Nanobody variants against a Corynebacterium Asp23 family protein

The surface this nanobody covers on its target, an Asp23 family protein from Corynebacterium, comprises one side of a helix, a neighbouring strand and their adjoining loops.

Target sequence: MATLSLDTAQELVESVQAVPGVHSMHAGRFGEVALLYPKQRVQGVRFLSSRESAFEVDIVASFDAGNLYELANQVRELATSALSKEDIDLPVRVVIADIAAEDER

Starting nanobody: QVQLQESGGGLVQAGGSLRLSCKASGITFPFDTETWYRQAPGKERELVALILLSGITRTVDSVKGRFTISRDNVQNTVYLEMNNLKPEDTAVYYCNALNLDYQLNYWGQGTQVTVSS

The predicted pose of the binder on its target:
Amino acid sequence: MATLSLDTAQELVESVQAVPGVHSMHAGRFGEVALLYPKQRVQGVRFLSSRESAFEVDIVASFDAGNLYELANQVRELATSALSKEDIDLPVRVVIADIAAEDER
Amino acid sequence: QVQLQESGGGLVQAGGSLRLSCKASGITFPFDTETWYRQAPGKERELVALILLSGITRTVDSVKGRFTISRDNVQNTVYLEMNNLKPEDTAVYYCNALNLDYQLNYWGQGTQVTVSS
């Protein structure tokens, strides 16, 4: 029963969006990638409970991101650190769900 | 032993066309992101076009309408169709394929495209 405090989730999303090459968080095709709290939601992150439990982070990369593999690794490290602060030991899955158009900076 | 092999580069006059291919061999899983990058002399490597597993494609504005990325899942090959080529398109073009779940990152060796005026 893994849960992440609202403060930690918000801090994580802010940190991920500050990584050069991350344009924004991606909420999934139907808004399904989110953590839900009373009165609000934090988009772009969720717990998975499929065959292997994991924590998922979905991003939109910038068109000029350069090295998408390194970008994904930086995001994975930030999420792993955030989970560790709350004693959660789960693998992190990073999904590049879209690339921002050049004019959407 | 996954390997990416680019082909189709060469010398072409401005206004001409080329089709680059990136054939993947040794695949036992799908890639989630396949990308063409280019690097001109003295410049940083830049993204040109990408295709996601879902089929979503993106191209940078400087090649929009001139370059098209596509994928043949049977042949495990990604293409970059380049039309109306300009001297500023001169660069080494690289293909890249990612599988982020397995933390796999493959690059081809690159193919030179030279567009003369």

All structures here are computed, and every gain or loss of binding is a model's estimate rather than a measurement. Residues are numbered sequentially along each chain, not by an antibody scheme. Each variant changes the binder in the baseline, the best design so far, which is initially the starting nanobody.

1. How does p.Leu98Tyr stack up against the baseline on predicted binding? Prediction: Far ahead, and it becomes the baseline. In the binder's CDR3 loop, leucine rests against target Leu68 and Tyr69. Tyrosine keeps both contacts and reaches Ala72, so its larger ring probably covers the helix better. Binder Leu100 also gains target Tyr69 and Asn73 while leaving Ile96.

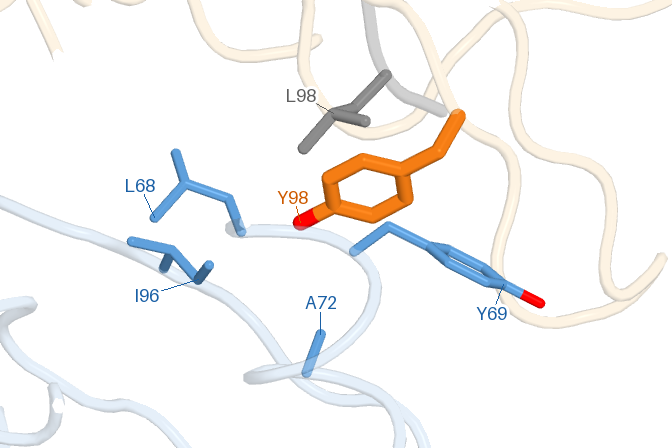
The p.Leu98Tyr change, old side chain gray and new orange, with target Leu68, Tyr69, Ala72 and Ile96 in blue. The close-ups each come from a single predicted structure, whose polar contacts are dashed; a bond that most other predictions lack is treated as absent in the text.

2. What's the computed binding verdict on p.Tyr98Gly? Prediction: Unfavorable, with weaker binding. Glycine makes a backbone hydrogen bond to target Tyr69 but has no side chain to replace the ring's packing on the helix, and the binder shifts.

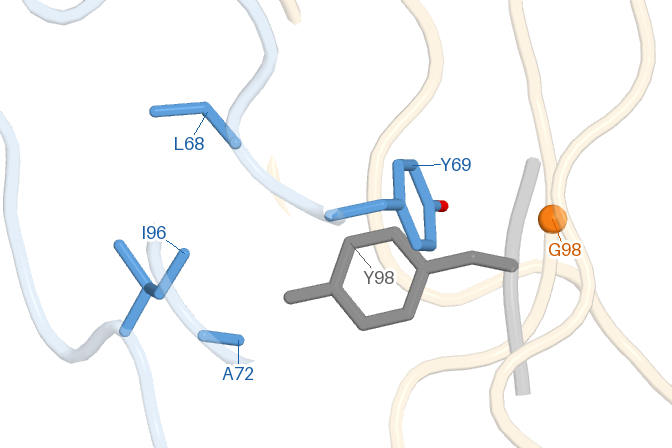
The p.Tyr98Gly change beside target Leu68, Tyr69, Ala72 and Ile96.

3. Would p.Thr35Leu/p.Leu100Trp be expected to bind differently from the baseline? Prediction: Yes, far more weakly. Binder Thr35, in CDR1, grazes target Leu68, while binder Leu100 nestles among target Tyr69, Ala72, Asn73, Arg76 and Val94. Enlarging both leaves no reliable binding arrangement, perhaps through crowding at either site.

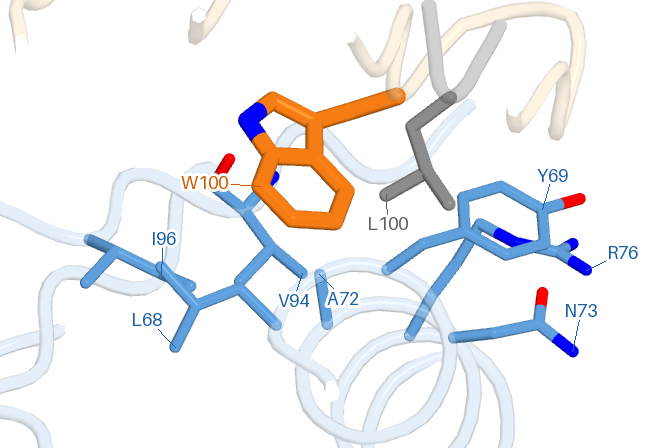
The p.Leu100Trp change overlaid on the earlier pose, near target Tyr69, Ala72, Asn73, Arg76 and Val94.

4. Keep or toss p.Arg58His/p.Asn105Tyr, going by modelled binding? Prediction: Toss; binding worsens. In CDR2, histidine still touches target Ile99 but loses arginine's salt bridge to target Asp98. Binder Tyr105 stays against target Tyr69 and adds a hydrogen bond to Asn67. The lost charge pair may outweigh that gain, though neither change is tested alone.

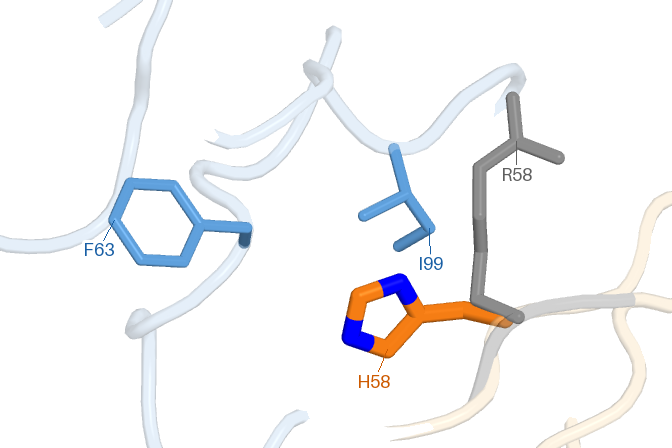
The p.Arg58His change in the new pose, with target Phe63 and Ile99.

5. Could you tell me whether p.Tyr98Thr/p.Gln103Tyr improves predicted affinity? Prediction: No, it drops sharply. Binder Thr98 retains target Tyr69 but loses Leu68 and Ala72, and the pose moves. Binder position 103 makes firmer contact with target Tyr69 and Arg76, apparently without compensating.

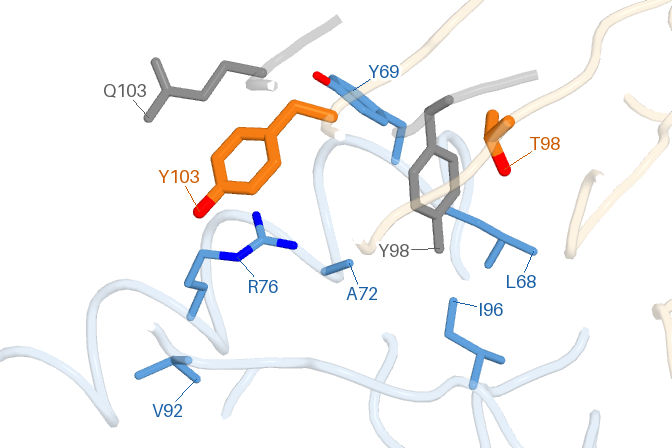
The p.Tyr98Thr/p.Gln103Tyr changes with target Leu68, Tyr69, Ala72 and Arg76.

6. Where does p.Leu52Tyr stand against the baseline on modelled binding? Prediction: Far behind. This CDR2 leucine only brushes target Ile96 and Ala97, yet tyrosine yields no dependable complex. A light contact may still leave too little room for a ring.

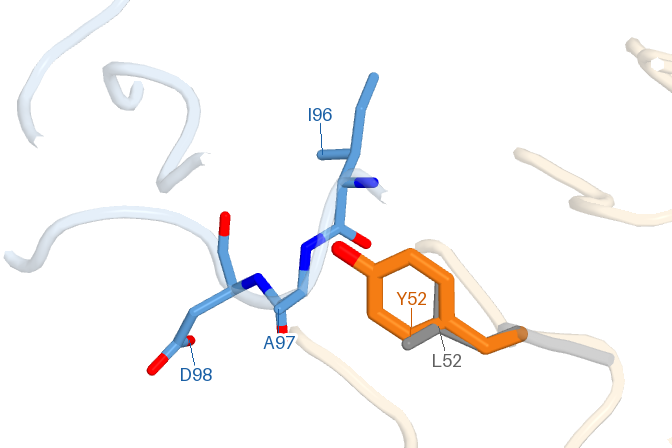
The p.Leu52Tyr change overlaid on the earlier pose, with target Ile96, Ala97 and Asp98.

7. What's the verdict on predicted binding for p.Tyr98Asn/p.Asn105Glu? Prediction: Unfavorable, with much weaker binding. The small, polar binder Asn98 gives up target Leu68 and Ala72, and the binder shifts. Binder Glu105 adds a hydrogen bond to target Asn67, but losing the ring probably dominates.

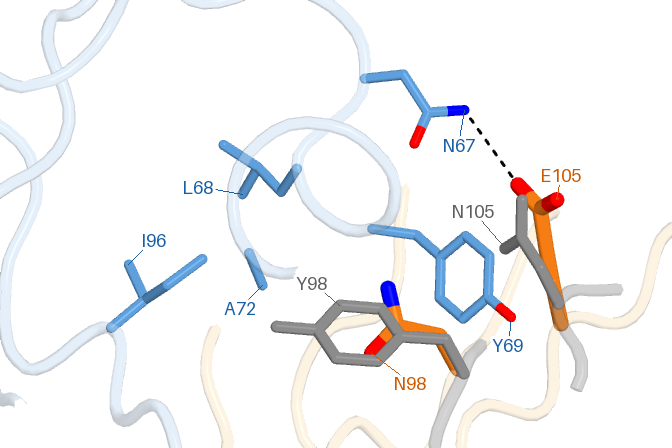
The p.Tyr98Asn/p.Asn105Glu changes with target Asn67, Leu68, Tyr69 and Ala72.

8. Would p.Leu104Ala/p.Asn105Glu alter computed binding? Prediction: Yes, it strengthens, and both changes join the baseline. Binder Glu105 keeps asparagine's contact with target Tyr69 and hydrogen-bonds to Asn67, plausibly through its longer reach, this time with binder Tyr98 intact. Binder position 104 skims target Tyr69 before and after, and its share of the gain is unknown.

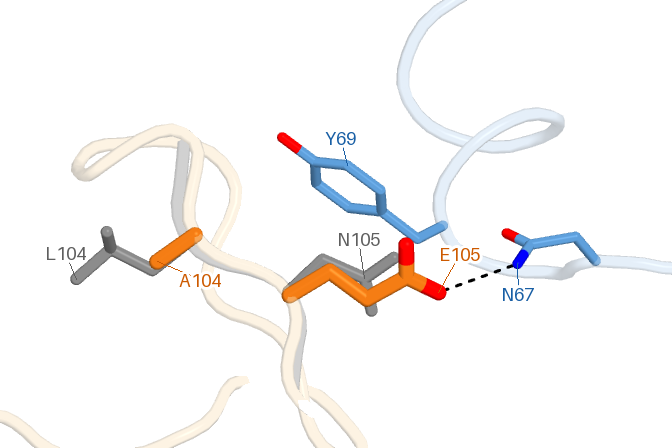
The p.Leu104Ala/p.Asn105Glu changes with target Asn67 and Tyr69.

9. On predicted binding, is p.Glu34Thr/p.Leu100Phe one to keep or toss? Prediction: Toss; binding worsens greatly. Binder position 34 has no lasting target contact either way. Binder Phe100 abandons leucine's helix contacts, including a backbone hydrogen bond to target Arg76, for Val95 and Ile96 on the target strand as the pose shifts.

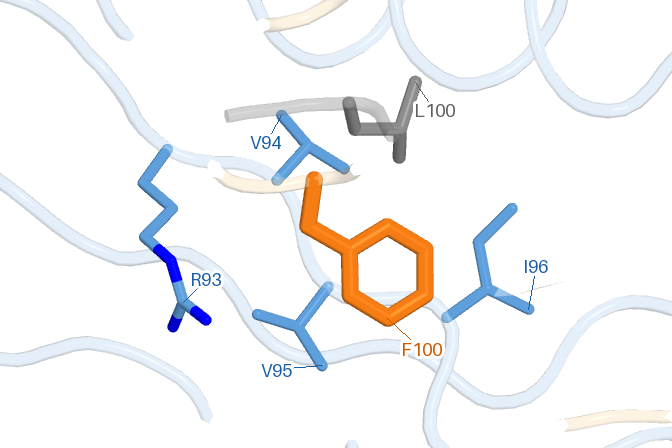
The p.Leu100Phe change in the new pose, with target Arg93, Val94, Val95 and Ile96.

10. May I ask whether p.Asn99Gly/p.Asp101Pro improves modelled affinity? Prediction: No, it falls steeply. These positions lose only faint contacts with target Tyr69 and Arg76, respectively, but binder Tyr98 and Leu100 also lose some helix packing. Flexible glycine, rigid proline or both may reshape CDR3.

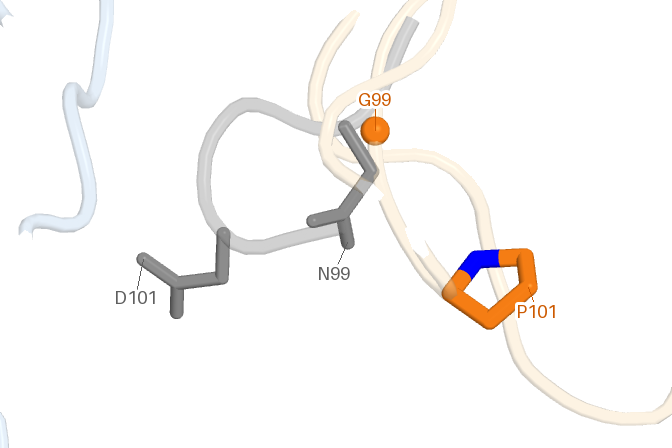
The p.Asn99Gly/p.Asp101Pro changes, with the old binder overlaid on the new pose.

11. How does p.Leu50Ile/p.Leu100Phe compare with the baseline on expected binding? Prediction: Far behind it. Binder position 50 touches target Ile99 with either side chain. Binder Phe100 again leaves the helix, lying along target Val94, Val95 and Ile96 in a displaced pose, which makes it the likelier cause.

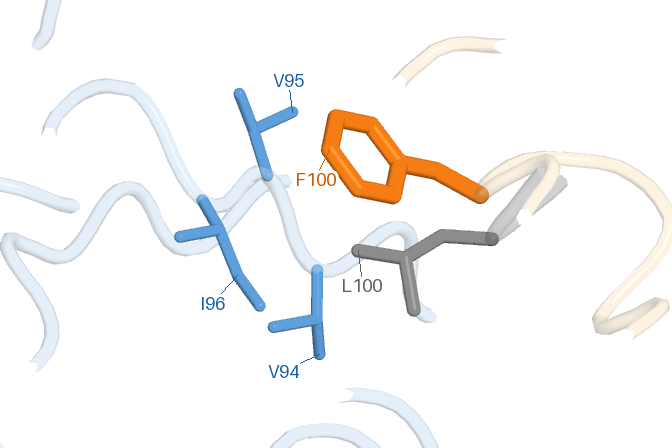
The p.Leu100Phe change in the new pose, with target Val94, Val95 and Ile96.

12. What's the modelled binding verdict on p.Thr35Ser/p.Leu100Arg? Prediction: Unfavorable, with far weaker binding. Binder position 35 loses its slight touch on target Leu68, and the pose moves. Binder Arg100 forfeits leucine's packing and ends up near target Arg93, where the positive charges probably repel.

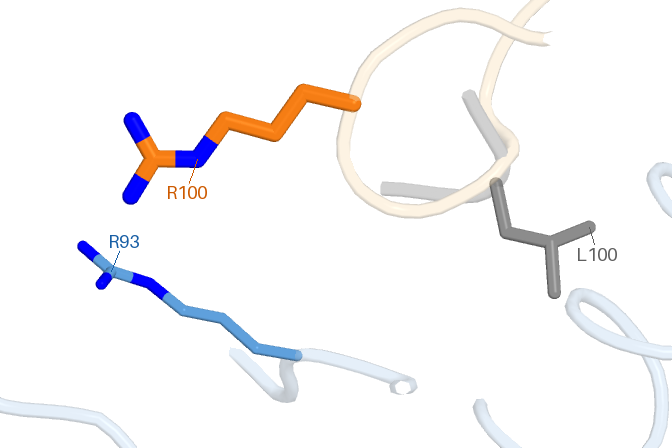
The p.Leu100Arg change in the new pose, with target Arg93.

13. Would p.Thr35Tyr/p.Leu52Trp be predicted to bind any differently? Prediction: Yes, much more weakly. Binder Thr35 lightly touches target Leu68, as binder Leu52 does target Val95 and Ile96. With rings at both positions no credible pose emerges, again suggesting limited space.

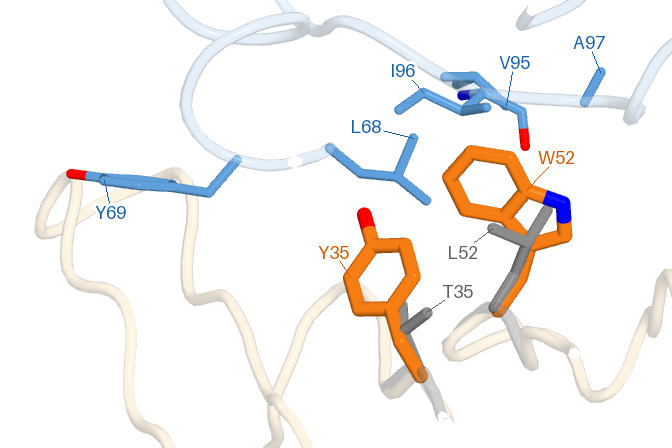
The p.Thr35Tyr/p.Leu52Trp changes overlaid on the earlier pose, near target Leu68, Val95 and Ile96.

14. Keep or toss p.Leu100Phe alone, on computed binding? Prediction: Toss; binding is far worse. Leucine spans the target's helix and Val94, whereas phenylalanine leaves the binder without a trustworthy placement. This change suffices for a large loss, probably because a broad, flat ring fits the site poorly.

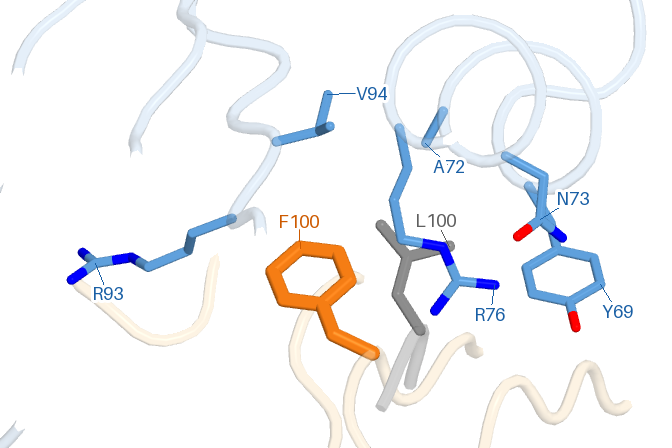
The p.Leu100Phe change overlaid on the earlier pose, near target Tyr69, Ala72, Asn73, Arg76 and Val94.

15. Could you say whether p.Leu52Thr/p.Asp101Gly improves expected affinity? Prediction: No, it holds about steady, and the baseline stays. Binder Thr52 still grazes target Ile96, and only marginal contacts with target Val95 and Arg76 disappear. Smaller residues seem tolerated at both positions.

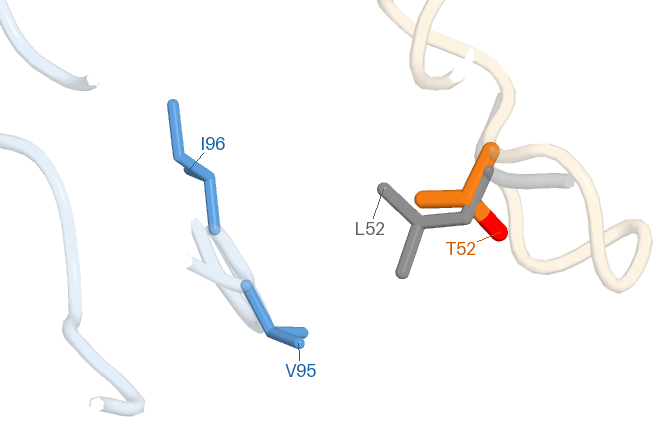
The p.Leu52Thr change with target Val95 and Ile96.

16. How does p.Ile56Val/p.Asp101Arg stack up on predicted binding? Prediction: Ahead, and both changes enter the baseline. Binder Asp101 scarcely reaches target Arg76, whereas the long, positive arginine forms a salt bridge with target Glu52. That is the likelier source of the gain, though not isolated here, since binder position 56 makes no consistent contact either way.

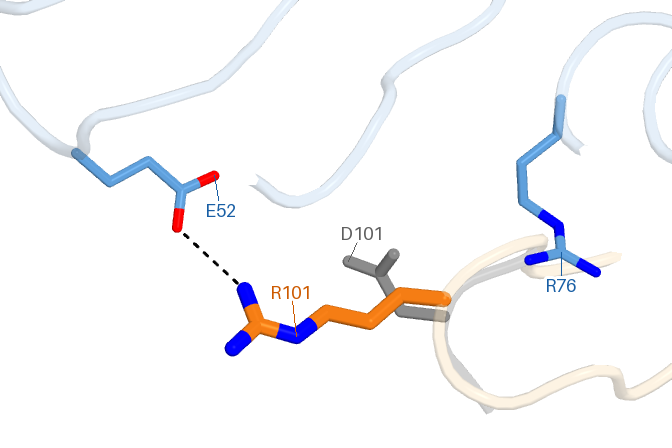
The p.Asp101Arg change with target Glu52 and Arg76.

17. What's the verdict on computed binding for p.Arg101Asn? Prediction: Unfavorable, with much weaker binding. Short, neutral asparagine cannot form the salt bridge to target Glu52, and no convincing complex results. This supports a role for arginine, but the contacts do not explain so large a loss, as earlier designs dock without that bridge.

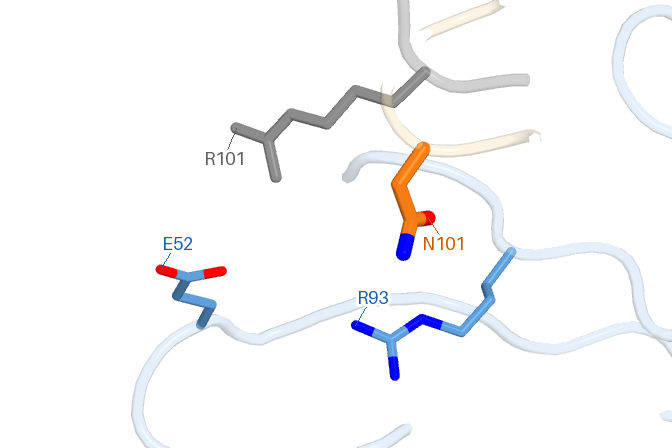
The p.Arg101Asn change with target Glu52 and Arg93.

18. Would p.Leu50Phe/p.Arg58Met make a difference to modelled binding? Prediction: Yes, it weakens greatly. Both original residues lie against target Ile99, and binder Arg58 also bonds to target Asp98 and the Ala97 backbone. The variant cannot be placed reliably, perhaps because of added bulk, lost charge or both.

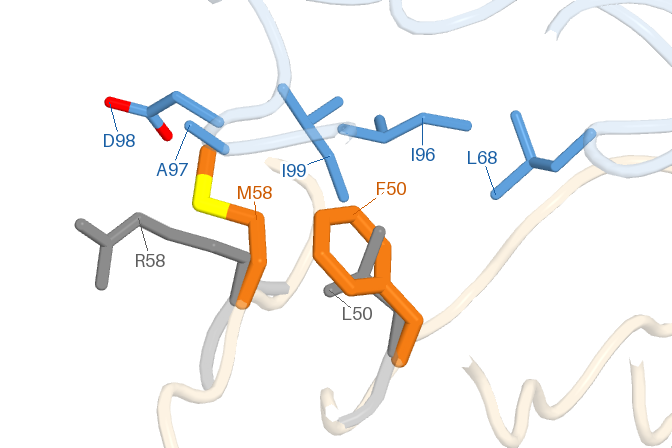
The p.Leu50Phe/p.Arg58Met changes overlaid on the earlier pose, near target Ala97, Asp98 and Ile99.

The best design overall carries p.Ile56Val/p.Leu98Tyr/p.Asp101Arg/p.Leu104Ala/p.Asn105Glu. It has a confidently modelled interface and is predicted to bind far better than the starting nanobody.

Final sequence: QVQLQESGGGLVQAGGSLRLSCKASGITFPFDTETWYRQAPGKERELVALILLSGVTRTVDSVKGRFTISRDNVQNTVYLEMNNLKPEDTAVYYCNAYNLRYQAEYWGQGTQVTVSS

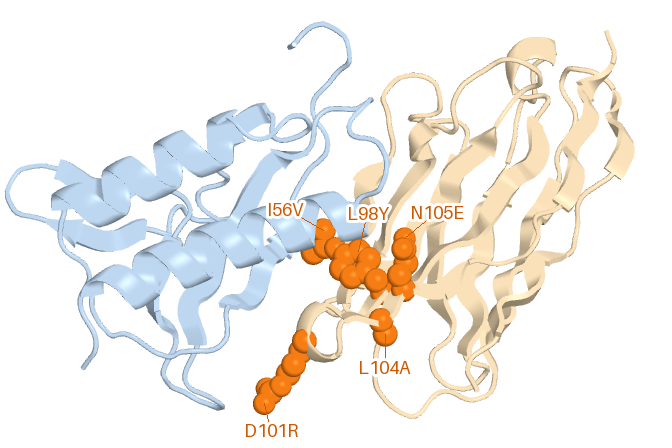
The final complex, target pale blue and binder pale orange, with side chains that differ from the start as orange spheres.

Against the target helix, the predictions favor tyrosine at binder position 98, covering target Leu68, Tyr69 and Ala72, and leucine at binder position 100, reaching from the helix to target Val94. Nonpolar binder residues Leu47, Leu50 and Val60 gather around target Ile99, while binder Tyr37 hydrogen-bonds to the target's Leu68 backbone, though of these four only Leu50 is varied.

Around this core, they favor binder arginines at 58 and 101, paired with target Asp98 and Glu52, respectively. Binder Glu105, which hydrogen-bonds to target Asn67, is favored together with binder Ala104.

In the binder, the predictions argue against small residues at 98, aromatic residues at 52 or 100, and asparagine in place of Arg101. On the weaker evidence of combined changes, they also discourage bulk at 35 or 50, replacing Arg58, arginine at 100, and glycine at 99 with proline at 101.